Changing a minibinder against a nuclear transport factor 2 family protein

The target is a nuclear transport factor 2 family protein from Mycobacteriales, and the sequence used may be just one domain of it. Its site spanned a face of beta strands and the neighboring loops and helices.

Target sequence: MTSAPNKGIEAEKAEDVLALFERWHDAHEASDYEGLAGVLAEDVEIHSMFKPEPVAGRPAALEHFRGTVSRFTDFGMPLLSAPAASDAGIAFAEVVFTGTFTGELTWRGILHRGRRQAFEVPGVIVLHTAGNMVTSVKTLFDRDDWLGQIGVDCSVN

The 65-residue binder began with two helices lying across the strands, followed by an aspartate-rich tail.

Starting design: SSFLASLAELFAQMIRIFLKMMANSGDDEGLQRRLRAVLRRMIRIFLRNLRRDDDDDDDDDASLA

A model of the two together, with the target as the first chain:
């Protein structure tokens, strides 16, 4: 006799999904490259509002992270509230993206060099998980708020 | 395709995710409250990003996480 219907696959239980979000987040906060590689699925996708195509695959996702830390020292995403997760393999959180622009960033064909502009921009992160691995990262934040804080020209609306 | 097209596609995906989670949340009032709060923030962020000039599809480095 089966003990009970078990609809939550162990990798899909909300507490396991939440724990995976926290491991992913801790790796980012610690700039832990090896830890990040350990939680990203081979076929992970990083989605952003700046490109129609996601960054696809673990090697490309890790290079994306290296790019971020090369542009922004002390990059972080402190939580605005406790993250939440569901049995559907989805975790989400409100964060503040933080850092200091010290590297180089190309925007609309123009290279911008950091002059230590600090930024704090509220945003939202949504993670998908499967098989105890992060399969998708989606982020949303106010573009012009961020660009303005780091001294990159933006359009007035 | 442009910034606004990419933004709209991502926002639509995130909205659909949150609406599905709301529909499947049952009687979990804590989860429902958090979903509504995050949905409200996503809508605010989307509206602030709306009406940006097109940046043409180039290889800009603008991205976080």
């Amino acid at each position: 006799m089966t003990s009970a219907p078990n609809k939550g696959i162990e990798a899909e239980k909300a507490e396991d999904v939440l724990a995976l979000f926290e491991r992913w987040h801790d790796a980012h906060e610690a700039s832990d490259y090896e830890g990040l590689a350990g939680v990203l699925a081979e076929d992970v996708e990083i989605h952003s509002m700046f490109k129609p195509e996601p960054v696809a695959g673990r090697p490309a996702a890790l290079e994306h992270f290296r790019g971020t830390v090369s542009r922004f020292t002390d990059f972080g995403m402190p939580l605005l509230s406790a993250p939440a997760a569901s049995d559907a393999g989805i975790a989400f959180a409100e964060v503040v993206f933080t850092g200091t622009f010290t590297g180089e960033l190309t925007w609309r064909g123009i290279l911008h060099r950091g002059r230590r502009q600090a930024f704090e921009v509220p945003g939202v992160i949504v993670l998908h998980t499967a098989g105890n691995m992060v399969t998708s990262v989606k982020t949303l934040f106010d573009r012009d708020d961020w660009l303005g804080q780091i001294g990159v020209d933006c359009s007035v609306n | 395709s442009s910034f606004l097209a990419s933004l709209a596609e991502l926002f639509a995906q995130m909205i659909r995710i949150f609406l599905k989670m709301m529909a499947n949340s049952g009687d979990d009032e804590g989860l429902q409250r958090r979903l509504r709060a995050v949905l409200r923030r996503m809508i605010r962020i989307f509206l602030r990003n709306l009406r940006r000039d097109d940046d043409d599809d180039d290889d800009d480095d603008a991205s976080l996480a």

A script chose the changes, all in the binder, and applied each set to the best design so far. Every structure and outcome here was computed, and none was measured in a lab.

Step 1. F3P and N49D were predicted to be tolerated, scoring about level with the start. The binder's first helix lost the packing of Phe3 against the target's Met49, Phe50 and Arg143. In its second helix, Asn49 had hydrogen bonded to the target backbone, whereas Asp49 sat near the like charges of the target's Asp142 and Asp144. The contacts did not explain why this cost so little. The starting design was retained.

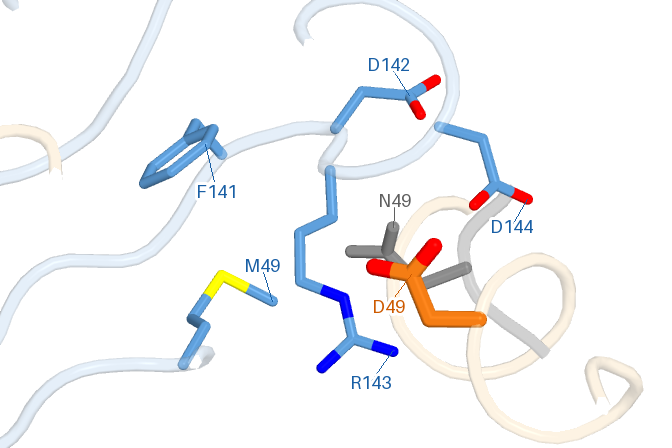
N49D near the target's Phe141, Asp142, Arg143 and Asp144, with the old side chain gray, the new one orange and target residues blue. Here and below, any dashes link polar atoms that lie close in one sampled model; the text goes by what most predictions agree on, which may be fewer bonds.

Step 2. With M21T and L64F, the design was far superior by the score. The binder's Leu64, near the tail's tip, had sat among the target's Phe72, Phe75, Phe97, Phe119, Phe141 and Trp146. Phe64 kept those partners and added packing and a backbone hydrogen bond with the target's Thr68. In the first helix, Thr21 only grazed the target, where Met21 had rested on its Ile90 and Phe92. A ring plausibly suited the aromatic pocket, but either change could have driven the gain. Both were carried forward.

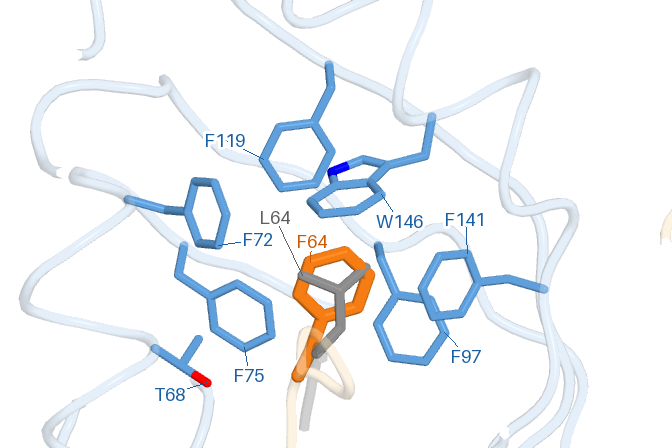
L64F among the target's Thr68, Phe72, Phe75, Phe97, Phe119, Phe141 and Trp146.

Step 3. L10N and L31N were predicted to bind worse than the best design so far. The binder's Leu10 had packed against the target's Ser48, Met49 and Lys138, and Leu31, in the second helix, against the target's Ser86 and Phe92. Both asparagines found hydrogen bonds to the target backbone but gave up packing on Lys138 and Phe92, respectively. The bonds probably did not repay the loss of hydrophobic cover, and the pair was dropped.

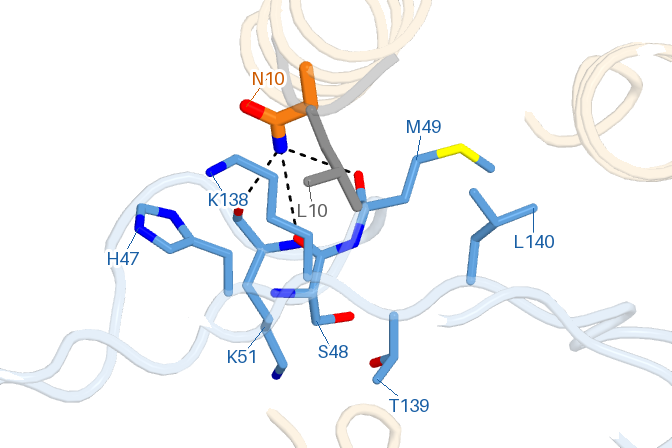
L10N beside the target's Ser48, Met49, Lys51 and Lys138.

Step 4. R48Y and A65N scored far below the best design so far and were discarded. The binder's Arg48, late in the second helix, had formed a salt bridge with the target's Asp142, while the terminal Ala65 had nestled against the target's Trp24 and His28. The model could not place the new design with confidence, so there were no reliable new contacts to explain the drop.

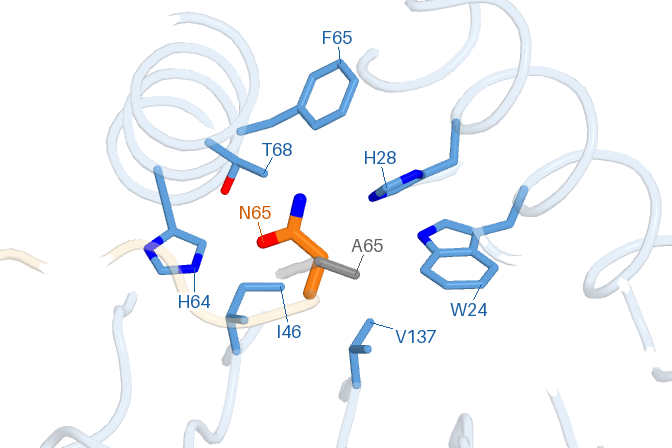
A65N with the target's Trp24, His28, Ile46 and His64.

Step 5. After R34K and F64L, the modelled interface deteriorated. In the second helix, Lys34 kept a hydrogen bond to the backbone of the target's Ala82, but lacked the arginine's bond to Ser81 and its packing on Ala84. The binder's Leu64 stayed in the aromatic pocket while losing the target's Thr68 and Phe72. Either loss could have mattered, and neither change was kept.

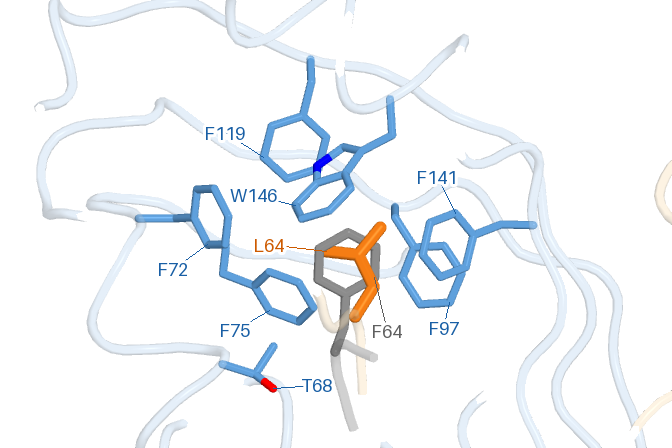
F64L with the target's Thr68, Phe72, Phe75 and Trp146.

Step 6. R52S, D57L and D60I, all in the tail, were predicted to be advantageous. Ser52 replaced a salt bridge to the target's Asp144 with a hydrogen bond, and removed a positive charge from beside the target's Arg143. Leu57 traded a backbone hydrogen bond for packing on the target's Phe50, Lys51 and Pro52. Ile60 gave up polar links to the target's Arg71 and Thr106 and lay against its Phe50, Leu105, Trp107 and Trp146. Less repulsion and more nonpolar contact may both have helped. This became the best design so far.

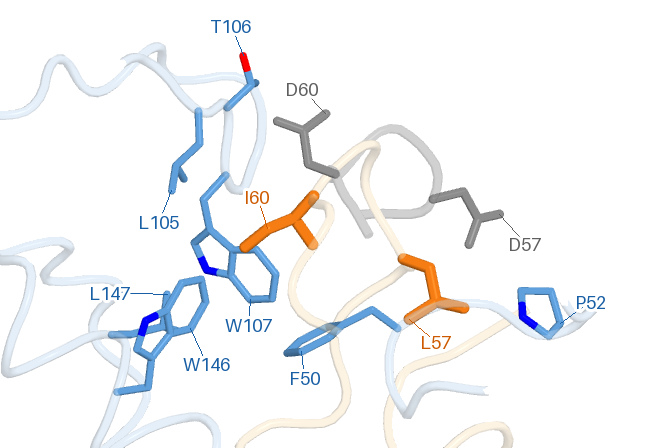
D60I and D57L near the target's Phe50, Pro52, Leu105, Trp107 and Trp146.

Step 7. R41N and D58Y gave a design that was inferior by the score. The binder's Arg41, midway along the second helix, had packed on the target's Val124 and formed a salt bridge with its Glu94. The shorter, neutral Asn41 managed only a hydrogen bond to Glu94. In the tail, Tyr58 leaned on the target's Trp107 and Arg108 but lost the aspartate's bond to the Arg108 backbone. The new packing apparently did not offset these losses, so the pair was set aside.

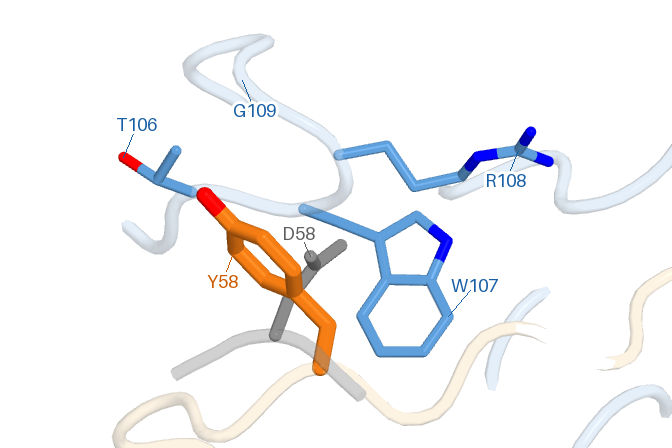
D58Y beside the target's Trp107 and Arg108.

Step 8. L7R, L57R and A65P were predicted to be highly damaging. In the first helix, Arg7 still touched the target's Met49 but brought a positive charge close to its Arg143. Arg57 left the leucine's patch around the target's Phe50 and merely brushed Arg108. Pro65 touched more of the target than alanine had, adding His28, Phe75 and Met77. Charge repulsion and lost hydrophobic packing were plausible causes, though a rigid proline might also have strained the tip. None was kept.

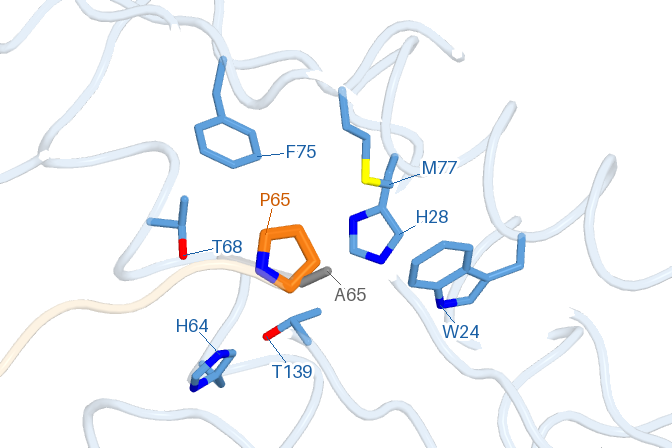
A65P with the target's Trp24, His28, Phe75 and Met77.

Step 9. R41K and I45F, a turn apart in the second helix, were predicted to bind much worse. Lys41 preserved the salt bridge to the target's Glu94 but no longer reached its Val124. Phe45 retained the isoleucine's contacts with the target's Gly123, Leu140 and Phe141, and added Pro122 and Val124. Elsewhere, the binder's tip lost touch with the target's Phe119 and Trp24. The larger ring may have disturbed how the binder sat, although its effect could not be separated from the lysine's. Both were rejected.

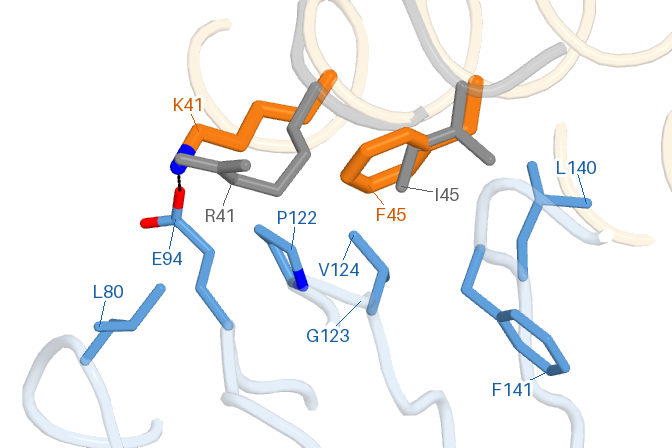
I45F and R41K near the target's Glu94, Gly123, Val124, Leu140 and Phe141.

Step 10. S52N, D55E and D58E scored below the best design so far. Asn52 still hydrogen bonded to the target's Asp144. The binder's Asp55 had formed salt bridges with the target's Arg108 and Arg143, but Glu55 held only Arg108. Glu58 rested on the target's Trp107 and lost the bond to the Arg108 backbone. With charge unchanged, the result suggested that side-chain length mattered in this part of the tail. The shorter residues stayed.

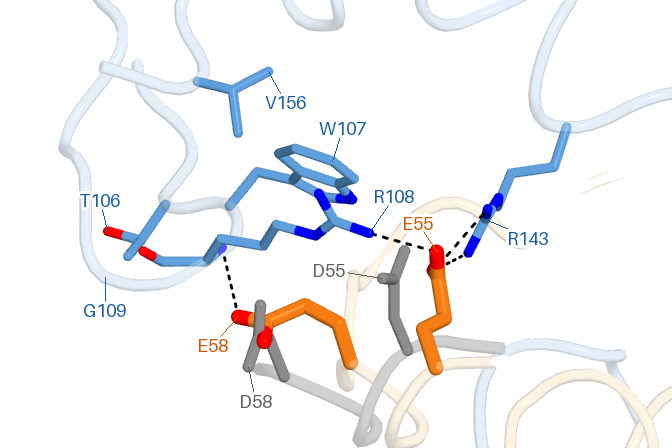
D55E and D58E near the target's Trp107, Arg108 and Arg143.

Step 11. With S6N and F18L, both in the first helix, the modelled interface improved. Ser6 had hydrogen bonded to the backbone of the target's Met49 and Lys51, and Asn6 extended this to Ser48. Leu18 kept the target's Phe92 but let go of Val126, while the binder's Ile17 and Thr21 gained contact with Phe92. An amide suits exposed loop backbone, and the smaller leucine may have let the helix settle, though neither was tested alone. Both entered the best design so far.

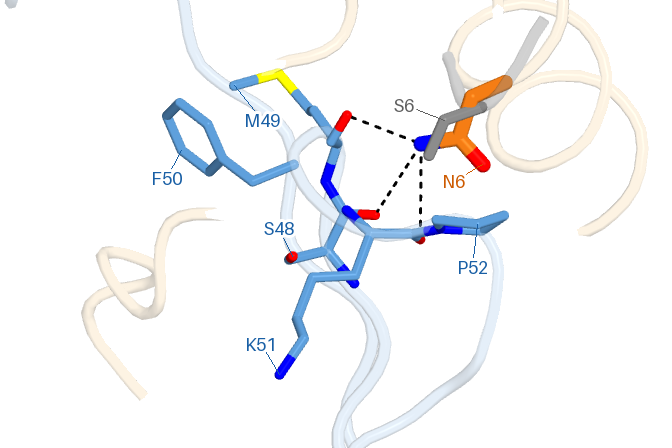
S6N beside the target's Ser48, Met49 and Lys51.

Step 12. R34I and A62R were far inferior by the score. Ile34 packed on the target's Ala82, Ala84 and Phe92 but could not make the arginine's hydrogen bond to the Pro83 backbone. In the tail, Ala62 had touched the target's Trp146, whereas Arg62 lay against the positively charged Arg71 of the target. The binder shifted its pose, perhaps in response to that repulsion or the lost bond. The changes went no further.

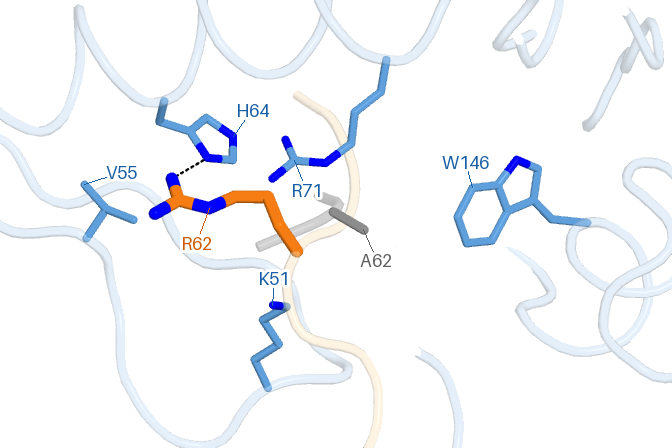
A62R with the target's Arg71 and Trp146.

Step 13. R41T, N49D and A65G were predicted to bind far worse and were dropped. Thr41 touched the target's Val124 and Leu140 but had no salt bridge to Glu94. Asp49 lost the bonds to the backbone of the target's Phe141 and Arg143, and Gly65 made only glancing contacts where alanine had packed on the target's Trp24. The pose moved as well. Since N49D had been tolerated in step 1, suspicion fell more on the other two changes.

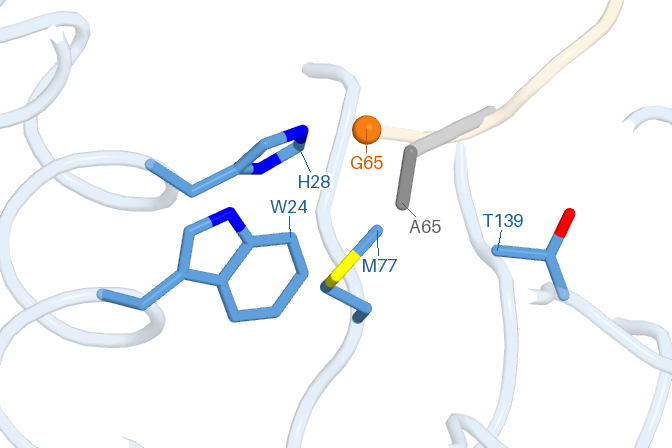
A65G near the target's Trp24, His28 and Met77.

Step 14. I60D and F64L scored about the same as the best design so far, which stayed in place. Asp60 abandoned the isoleucine's packing on the target's Phe50, Leu105 and Trp107, though the binder's Asp58 picked up Phe50. Leu64 reached all the same aromatic partners as phenylalanine. Neither Ile60 nor Phe64 seemed essential here, which cautioned against crediting them alone for the earlier gains or blaming step 5 on leucine alone.

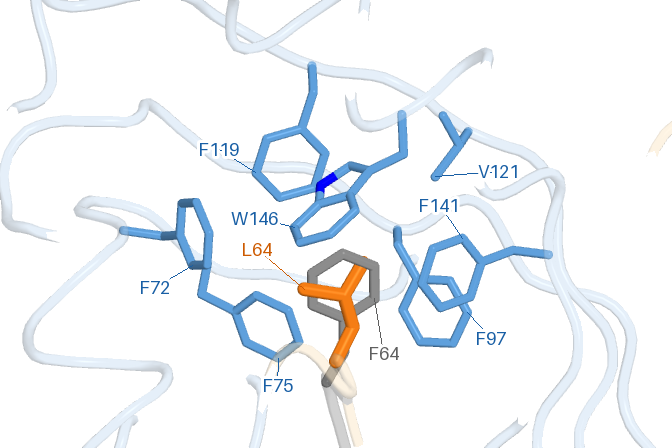
F64L among the target's Phe72, Phe75, Phe97, Phe119, Phe141 and Trp146.

Step 15. R48N and F64M were predicted to be tolerated, with no clear gain, and were not adopted. Asn48 lost the salt bridge to the target's Asp142 and scarcely touched it. Met64 kept the pocket contacts except the target's Phe72. The pocket evidently accepted several large hydrophobic side chains, and losing this salt bridge seemed unlikely to explain step 4 by itself.

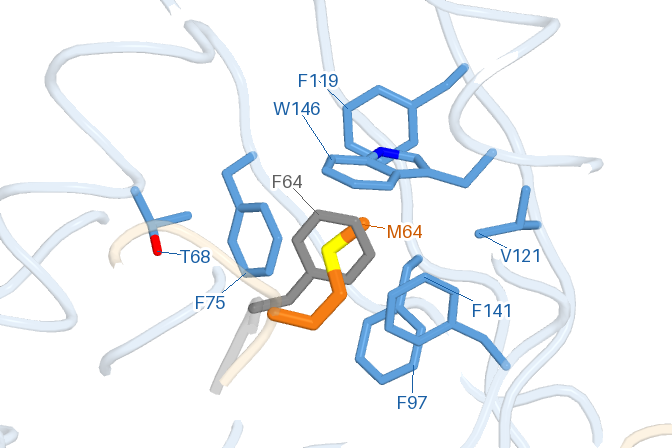
F64M among the target's Phe75, Phe97, Phe119, Phe141 and Trp146.

Step 16. I43E and D54T left the score essentially unchanged. Position 43, in the second helix, had no lasting target contact with either side chain. In the tail, Thr54 lost the aspartate's salt bridges to the target's Arg108 and Arg143, but kept a backbone hydrogen bond to Arg143 and packed on Trp107 and Arg108. That packing may have compensated. The changes were not carried forward.

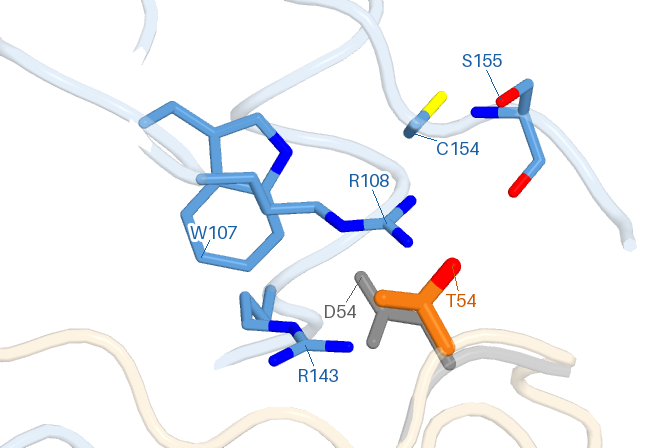
D54T near the target's Trp107, Arg108 and Arg143.

The best design overall came from step 11 and carried S6N, F18L, M21T, R52S, D57L, D60I and L64F. It scored far above the start, with a confidently predicted interface.

Final design: SSFLANLAELFAQMIRILLKTMANSGDDEGLQRRLRAVLRRMIRIFLRNLRSDDDDLDDIDASFA

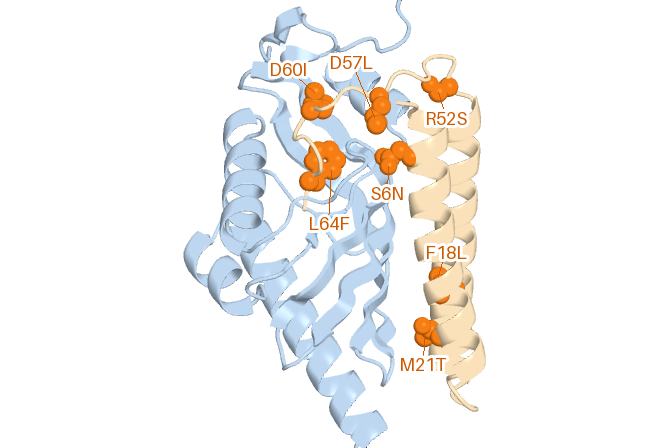
The final complex, with the target pale blue, the binder pale orange and the side chains that differ from the start as orange spheres.

For this target, the predictions favored hydrophobic binder residues at positions 7, 10, 14, 17, 18, 31, 35, 38, 42 and 45, covering the target's Met49 and the strand face around Phe92, Val124, Val126 and Leu140. Several of these were never varied, so their case rested on contacts alone. Polar support came from the binder's Asn6 and Arg34, bonded to target backbone, and Arg41, paired with the target's Glu94. Every design replacing either arginine scored lower, though always with other changes present.

In the tail, the predictions favored a large hydrophobic residue at 64 for the aromatic pocket, alanine at 65 against the target's Trp24, leucine at 57 by its Phe50, serine at 52, and short acidic side chains at 55 and 58 near its Arg108. Binder positions 43, 54 and 60 looked more forgiving. The changes to avoid, as far as these combined tests showed, were new positive charges near the target's Arg71, Arg108 or Arg143, polar replacements for the leucines at 10 and 31, and extra bulk at 45.